# Fitting a nanobody to bacteriohemerythrin

The surface this nanobody covers is a largely nonpolar patch of helices and loops, interspersed with threonines and other polar residues. It belongs to bacteriohemerythrin from an uncultured Methanospirillum species. All structures and binding outcomes here come from computation rather than measurement.

Target: MYKSSIEMPFIVWDDLYNIGVPAIDEQHKQIVSIANRMLEALMQQKATREIPFILREMGTYADTHFRTEEEYMEKAEFPGLEDHKSLHQEFREKVARFQQKLEANDPSLTAELTIFLTTWVTEHFSMIDHQYVPALKAAGLIT

Starting nanobody: EVQLVESGGGLVQAGGSLRLSCVASGIDLGNYLQAWYRQPPGNERDWVATILGSVTLYADSVKGRFTVSRDNAKNTLYLQMNSLEPEDTATYYCWDLRHRIWGQGTLVTVSS

Co-folded model of the target and the binder:
């Protein structure tokens, strides 16, 4: 039996978000998918059940993506590398704090996680990550 | 023209109430995600409240005092603010996730 299930994503991928590095672009799509899963869980009243998995995936995203991104910025000698690393460290600290709130059954977790994820996704790609694109082009790392 | 326009701000004494409106034109708010943010003088923009379908979320600092709602027939987002405190003084902005647009803001001043 063929079953078609189409859900409109809350955050729609825009090709303008692409940096031009396949690994980075796929990792950006990964965190967008995680954010959409969080929003869907809210709508279906499944947030409590889904948050532990969402946090684990955010940690995996951070471990892989930030290393990849920082390596490209370093190769390109991007002058803003240290500032960008600070944003990545803030993300890691937030994930750790959310994990502590999960362990404590803190009632603020759901709201704070939702806002953090949606803000990260909507602000990080369109503004912050595009700052390093000219350096990658100048270093011949993208076209 | 696509825009969000806030209104209802003003000067109010501590303990008072205000209701902010955010009228959308050129887009339909629907059952998607909208939020209220505020920017206190000289500070960064802070999240206040979010509505997603029938789900509402609030910053700890406003829980129990503020209520976000949406009237889809009027394509309008609301923020009811009760028990206002001087720390609530800020420019209030509405935001729509789907179209990634901000309103221009409405100033709320809470005097002691």
């Amino acid at each position: 039996m063929y079953k078609s299930s189409i859900e409109m994503p809350f955050i729609v991928w825009d090709d303008l978000y692409n940096i031009g590095v396949p690994a980075i672009d796929e990792q950006h799509k990964q965190i967008v998918s995680i954010a959409n899963r969080m929003l869907e869980a809210l709508m279906q009243q499944k947030a409590t059940r889904e948050i532990p998995f969402i946090l684990r995936e955010m940690g995996t995203y951070a471990d892989t993506h930030f290393r990849t991104e920082e390596e490209y910025m370093e190769k390109a000698e991007f002058p803003g590398l240290e500032d960008h690393k600070s944003l990545h460290q803030e993300f890691r600290e937030k994930v750790a704090r959310f994990q502590q709130k999960l362990e404590a059954n803190d009632p603020s977790l759901t709201a704070e996680l939702t806002i953090f994820l949606t803000t990260w996704v909507t602000e990080h790609f369109s503004m912050i990550d595009h700052q390093y694109v000219p350096a990658l082009k100048a270093a011949g790392l993208i076209t | 023209e696509v825009q969000l326009v806030e209104s209802g701000g003003g000067l109010v004494q501590a303990g008072g109430s205000l209701r902010l409106s955010c009228v959308a034109s050129g887009i339909d708010l629907g059952n998607y995600l909208q939020a209220w943010y505020r920017q206190p003088p000289g500070n960064e923009r802070d999240w206040v409240a979010t509505i997603l379908g029938s789900v509402t979320l609030y910053a700890d600092s406003v829980k129990g005092r503020f209520t976000v709602s949406r009237d889809n027939a009027k394509n309008t987002l609301y923020l009811q603010m009760n028990s206002l405190e001087p720390e609530d003084t800020a420019t209030y902005y509405c935001w729509d996730l789907r179209h990634r647009i901000w309103g221009q803001g409405t100033l709320v001043t809470v005097s002691s």

Numbering runs sequentially along each chain, without an antibody scheme. Each design makes a substitution in the parent, the best binder so far, and replaces it only if predicted to be better.

## CDR2 and the base of CDR3

Q: Say we engineer Tyr58→Trp into the binder. Gain, loss, or no real change in predicted binding?

A: Loss. Either ring only grazes target Ala111, while elsewhere binder Arg98 loses its contact with target Met8. The larger ring may shift the fit without adding useful packing.

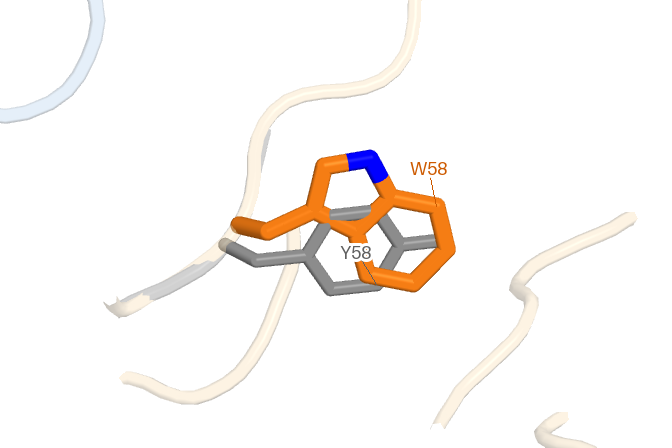
Tyr58→Trp, with the old side chain gray and the new one orange; target residues, blue in other close-ups, are too distant to appear. Dashes in these pictures mark polar contacts in a single prediction; the text follows the consensus of the predictions, so the two can differ.

Q: Is Leu52→Gln predicted to be better, worse, or a tie?

A: Far worse. Leu52 nestles against target Phe10, Leu39, Leu42 and Met43, whereas the glutamine design has no reliable placement. A polar amide probably finds little in this greasy cluster to repay the cost of shedding water.

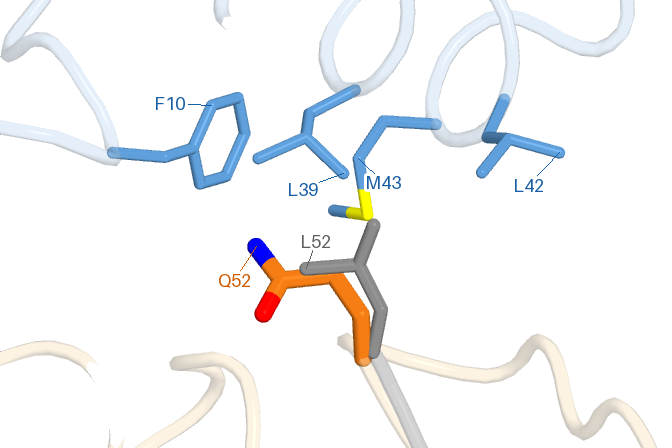
Leu52→Gln laid onto the parent's pose, with target Phe10, Leu39, Leu42 and Met43.

Q: How does Thr50→Ser affect the modelled bound state?

A: It is essentially unaltered. Both residues just brush target Ile115, so threonine's extra methyl group seems to matter little. Thr50 stays.

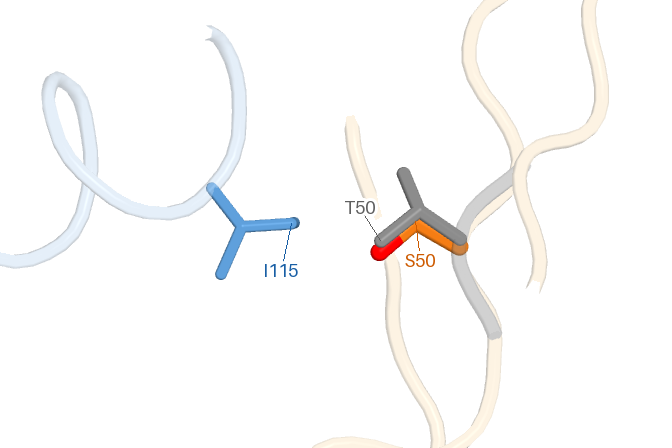
Thr50→Ser beside target Ile115.

Q: Up, down, or flat: predicted binding after Trp95→Asn?

A: Sharply down. Trp95 in CDR3 rests against target Thr122, and with asparagine no convincing complex emerges. The small amide presumably cannot replace the ring's broad packing surface.

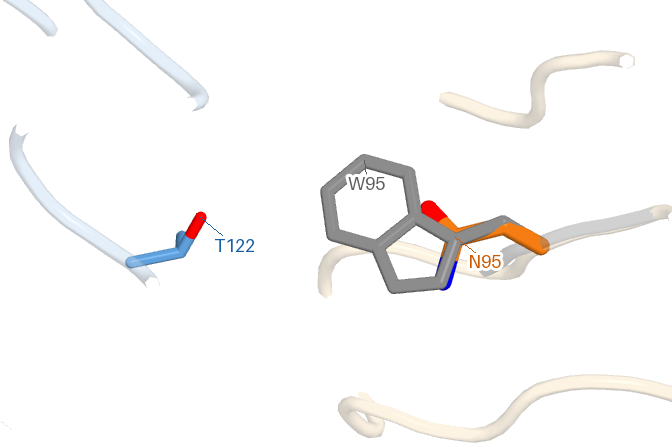
Trp95→Asn laid onto the parent's pose, with target Thr122.

Q: Does Gly53→His reduce the binder's expected affinity?

A: Yes, it seems to fall greatly. Gly53 lightly touches target Met43, and histidine leaves the docking uncertain. CDR2 may lack room for a side chain here, or need a backbone shape that glycine adopts easily.

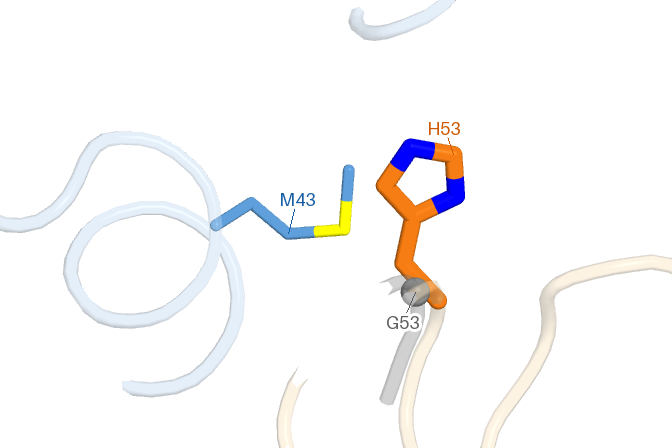
Gly53→His beside target Met43.

Q: Suppose we introduce Leu57→Tyr. Gain, loss, or no real change in computed binding?

A: A large loss. Leu57 lies against Ala111 and Thr114 on a target helix, but the tyrosine design finds no dependable fit. Its long, rigid ring may suit that spot poorly.

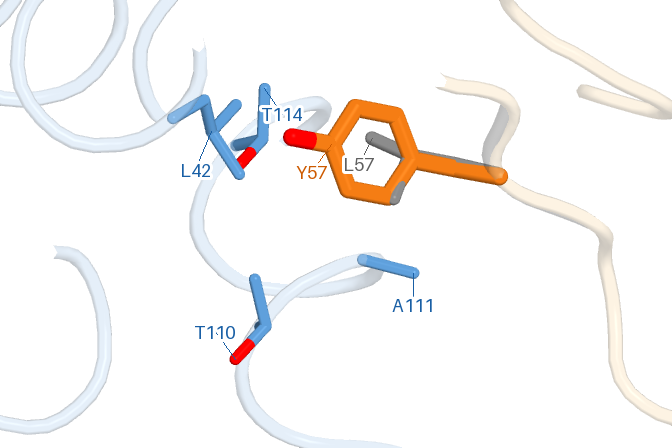
Leu57→Tyr with target Leu42, Thr110, Ala111 and Thr114.

## CDR1 and neighbouring CDR2

Q: Which tag fits the prediction for Asn31→Gly: better, worse, or tie?

A: Much worse. Asn31 in CDR1 has no consistent target partner, so contacts do not explain why the complex becomes uncertain. Glycine might make the loop too flexible.

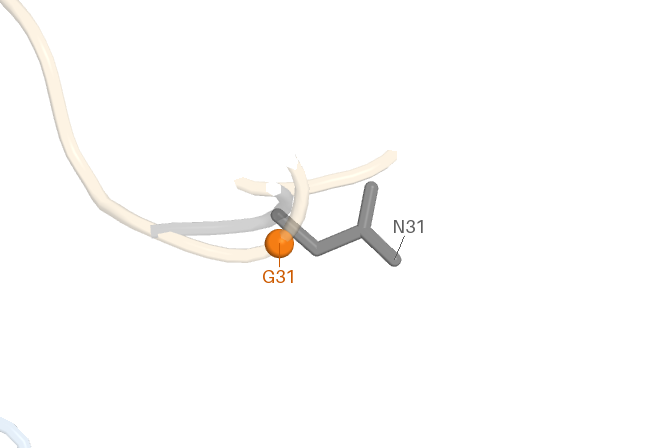
Asn31→Gly, with no target residue near enough to draw.

Q: How would you characterise the impact of Leu57→Thr on the modelled bound state?

A: It is strongly destabilised. Leucine's packing against target Ala111 and Thr114 gives way to an unresolved arrangement. Together with the tyrosine result, this suggests a need for a medium-sized nonpolar side chain.

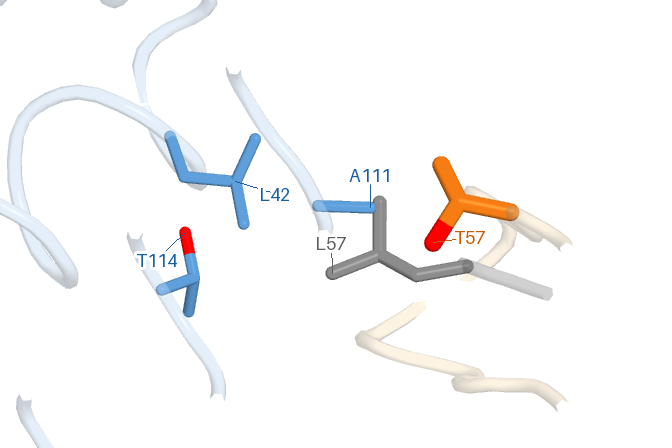
Leu57→Thr with target Leu42, Ala111 and Thr114.

Q: After Leu52→Tyr, is computed binding up, down, or flat?

A: Far down. Leucine fits against target Phe10, Leu39, Leu42 and Met43, while tyrosine yields no credible docking. Its bulk, its hydroxyl or both may be unwelcome in that cluster.

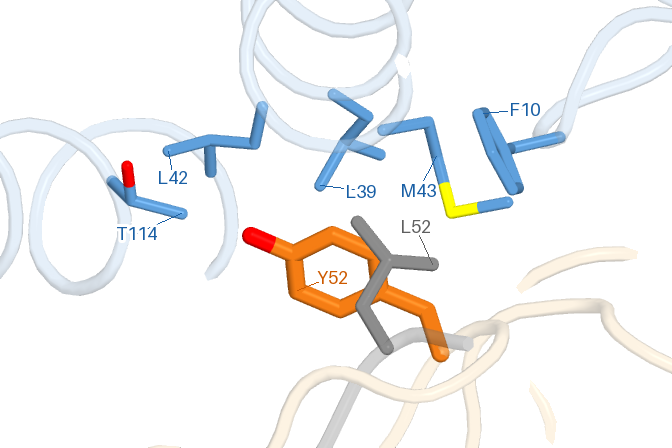
Leu52→Tyr among target Phe10, Leu39, Leu42 and Met43.

Q: Does Leu52→Ile reduce predicted affinity?

A: No, it seems to increase, and Ile52 is carried forward. Of leucine's target partners, isoleucine keeps only Phe10, but binder Arg98 gains a hydrogen bond to the backbone of target Pro9. The differently branched, still nonpolar side chain may let the binder settle differently.

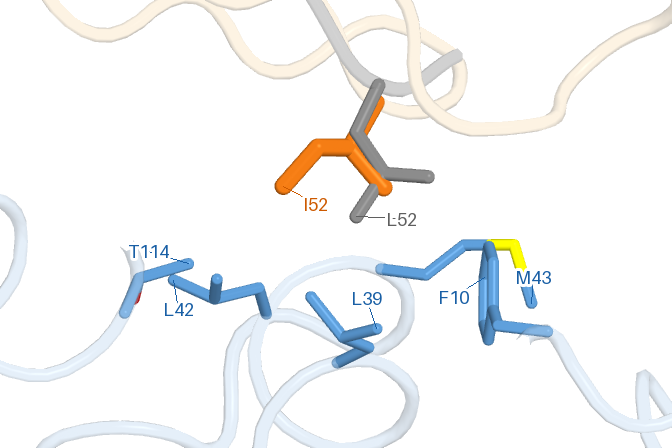
Leu52→Ile among target Phe10, Leu39, Leu42 and Met43.

Q: Say we put Leu57→Thr into this new parent. Gain, loss, or no real change in predicted binding?

A: Again a large loss. Leu57 still meets target Ala111 and Thr114 in the parent, and threonine again leaves the binder without a clear position. Ile52 does not appear to relax this preference.

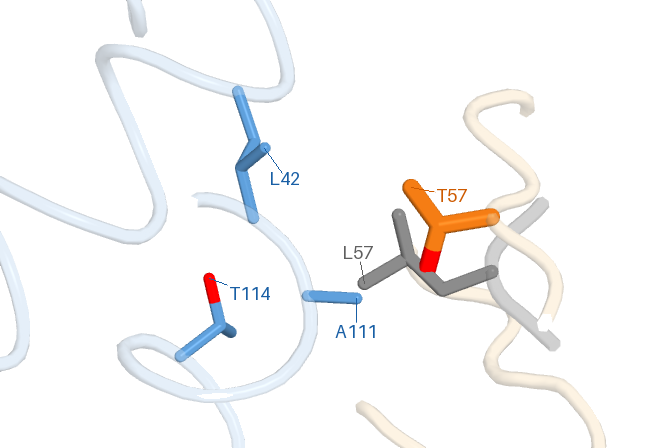
Leu57→Thr beside target Leu42, Ala111 and Thr114.

## CDR3 and CDR1

Q: Better, worse, or tie: what is the prediction for Arg100→Glu?

A: Far worse. Arg100 in CDR3 hydrogen-bonds to target Tyr17 and Ser126 and leans on target Tyr17 and Thr122. Glutamate gives no trustworthy complex, plausibly because it is shorter, oppositely charged and unable to donate those hydrogen bonds.

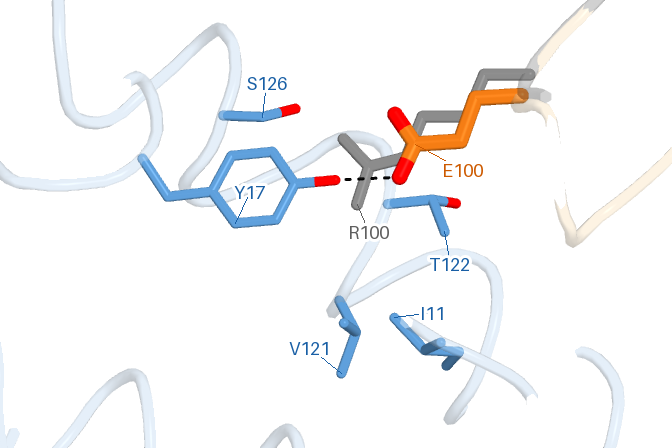
Arg100→Glu with target Ile11, Tyr17, Val121, Thr122 and Ser126.

Q: What does Tyr32→Ser do to the modelled bound state?

A: It destabilises it severely. Tyr32 in CDR1 presses against target Phe10, and the serine design cannot be placed with confidence. Serine is probably too small and polar to replace this contact between aromatic rings.

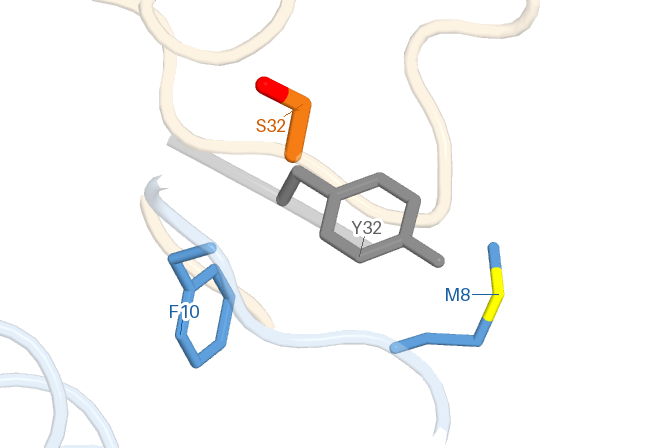
Tyr32→Ser beside target Met8 and Phe10.

Q: Up, down, or flat: expected binding after Asp28→Thr?

A: Up, and Thr28 joins the parent. Neither residue touches the target consistently, so contacts leave the gain unexplained. Removing a negative charge or altering the shape of CDR1 could contribute.

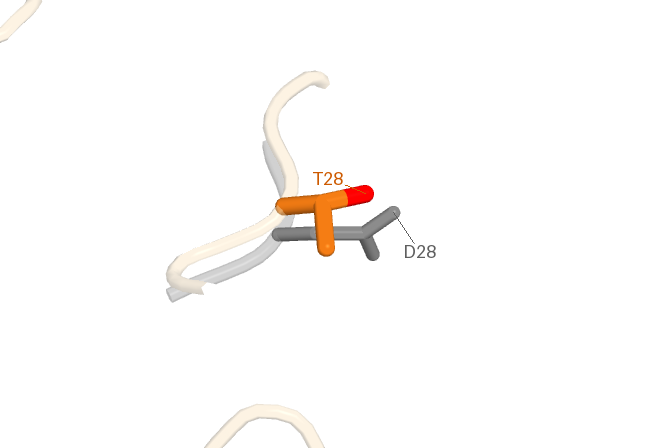
Asp28→Thr, with no target residue close enough to show.

Q: Does Leu33→Phe reduce the binder's computed affinity?

A: No, it appears to rise, and Phe33 is kept. Both side chains sit against target Leu39. The broader ring may cover the same nonpolar partner more fully.

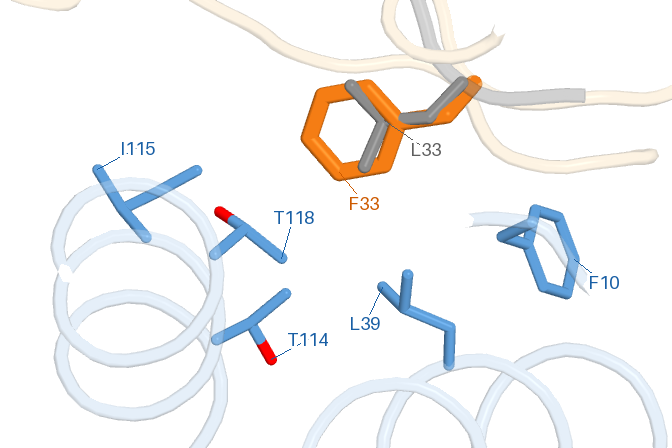
Leu33→Phe with target Phe10, Leu39, Thr114, Ile115 and Thr118.

## Along the target's N-terminal loop

Q: Suppose we make Ile52→Leu, with Thr28 and Phe33 in place. Gain, loss, or no real change in predicted binding?

A: No real change, so Ile52 stays. Isoleucine now contacts target Phe10 and Met43, and leucine adds target Leu39 and Leu42 without benefit. Isoleucine's earlier advantage may depend on the surrounding sequence.

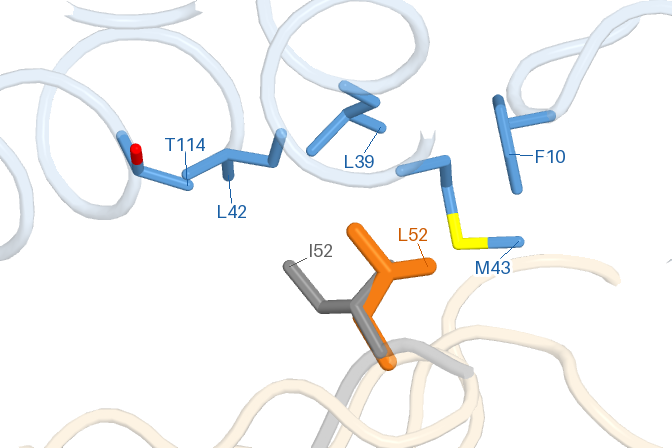
Ile52→Leu among target Phe10, Leu39, Leu42 and Met43.

Q: Would you tag the prediction for Arg98→Met as better, worse, or tie?

A: Tie, and Arg98 remains. Arginine's hydrogen bond to the backbone of target Pro9 is exchanged for methionine's packing against target Met8. The interactions seem to be of similar worth.

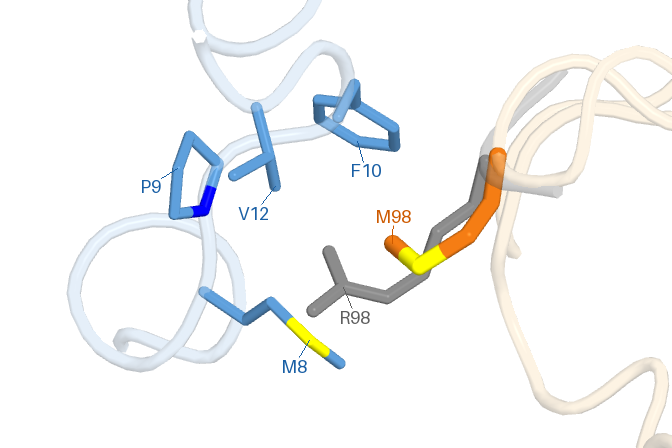
Arg98→Met with target Met8, Pro9, Phe10 and Val12.

## The whole interface

The best design carries Asp28→Thr + Leu33→Phe + Leu52→Ile. It is predicted to bind far better than the starting nanobody, and its interface is modelled with confidence.

Final nanobody: EVQLVESGGGLVQAGGSLRLSCVASGITLGNYFQAWYRQPPGNERDWVATIIGSVTLYADSVKGRFTVSRDNAKNTLYLQMNSLEPEDTATYYCWDLRHRIWGQGTLVTVSS

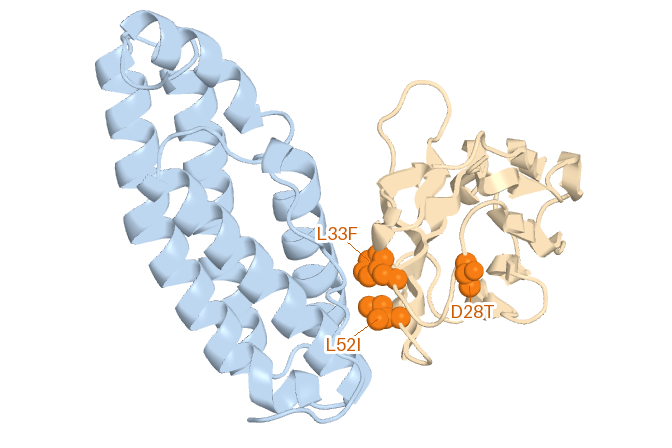
The final complex, with the target pale blue, the binder pale orange and the side chains of binder Thr28, Phe33 and Ile52 as orange spheres.

The predictions favor a binder that meets this target with well-fitted nonpolar side chains. Binder position 52 takes isoleucine or leucine against the cluster around target Phe10 and Met43, and position 57 prefers leucine against target Ala111 and Thr114. Aromatic rings are favored at binder positions 32, 33 and 95, facing target Phe10, Leu39 and Thr122 respectively. Binder Trp47 and Leu97 add further packing, though their importance is untested.

Among the binder's polar residues, the predictions favor Arg100, which hydrogen-bonds to target Tyr17, and threonine over aspartate at position 28. Binder position 50 accepts threonine or serine, and position 98 arginine or methionine.

In the binder, the predictions argue against glutamine or tyrosine at 52, threonine or tyrosine at 57, small polar replacements for the rings at 32 and 95, tryptophan at 58 and charge reversal at 100. They also favor keeping Asn31 and Gly53, since a loop residue with little or no target contact is not necessarily free to change.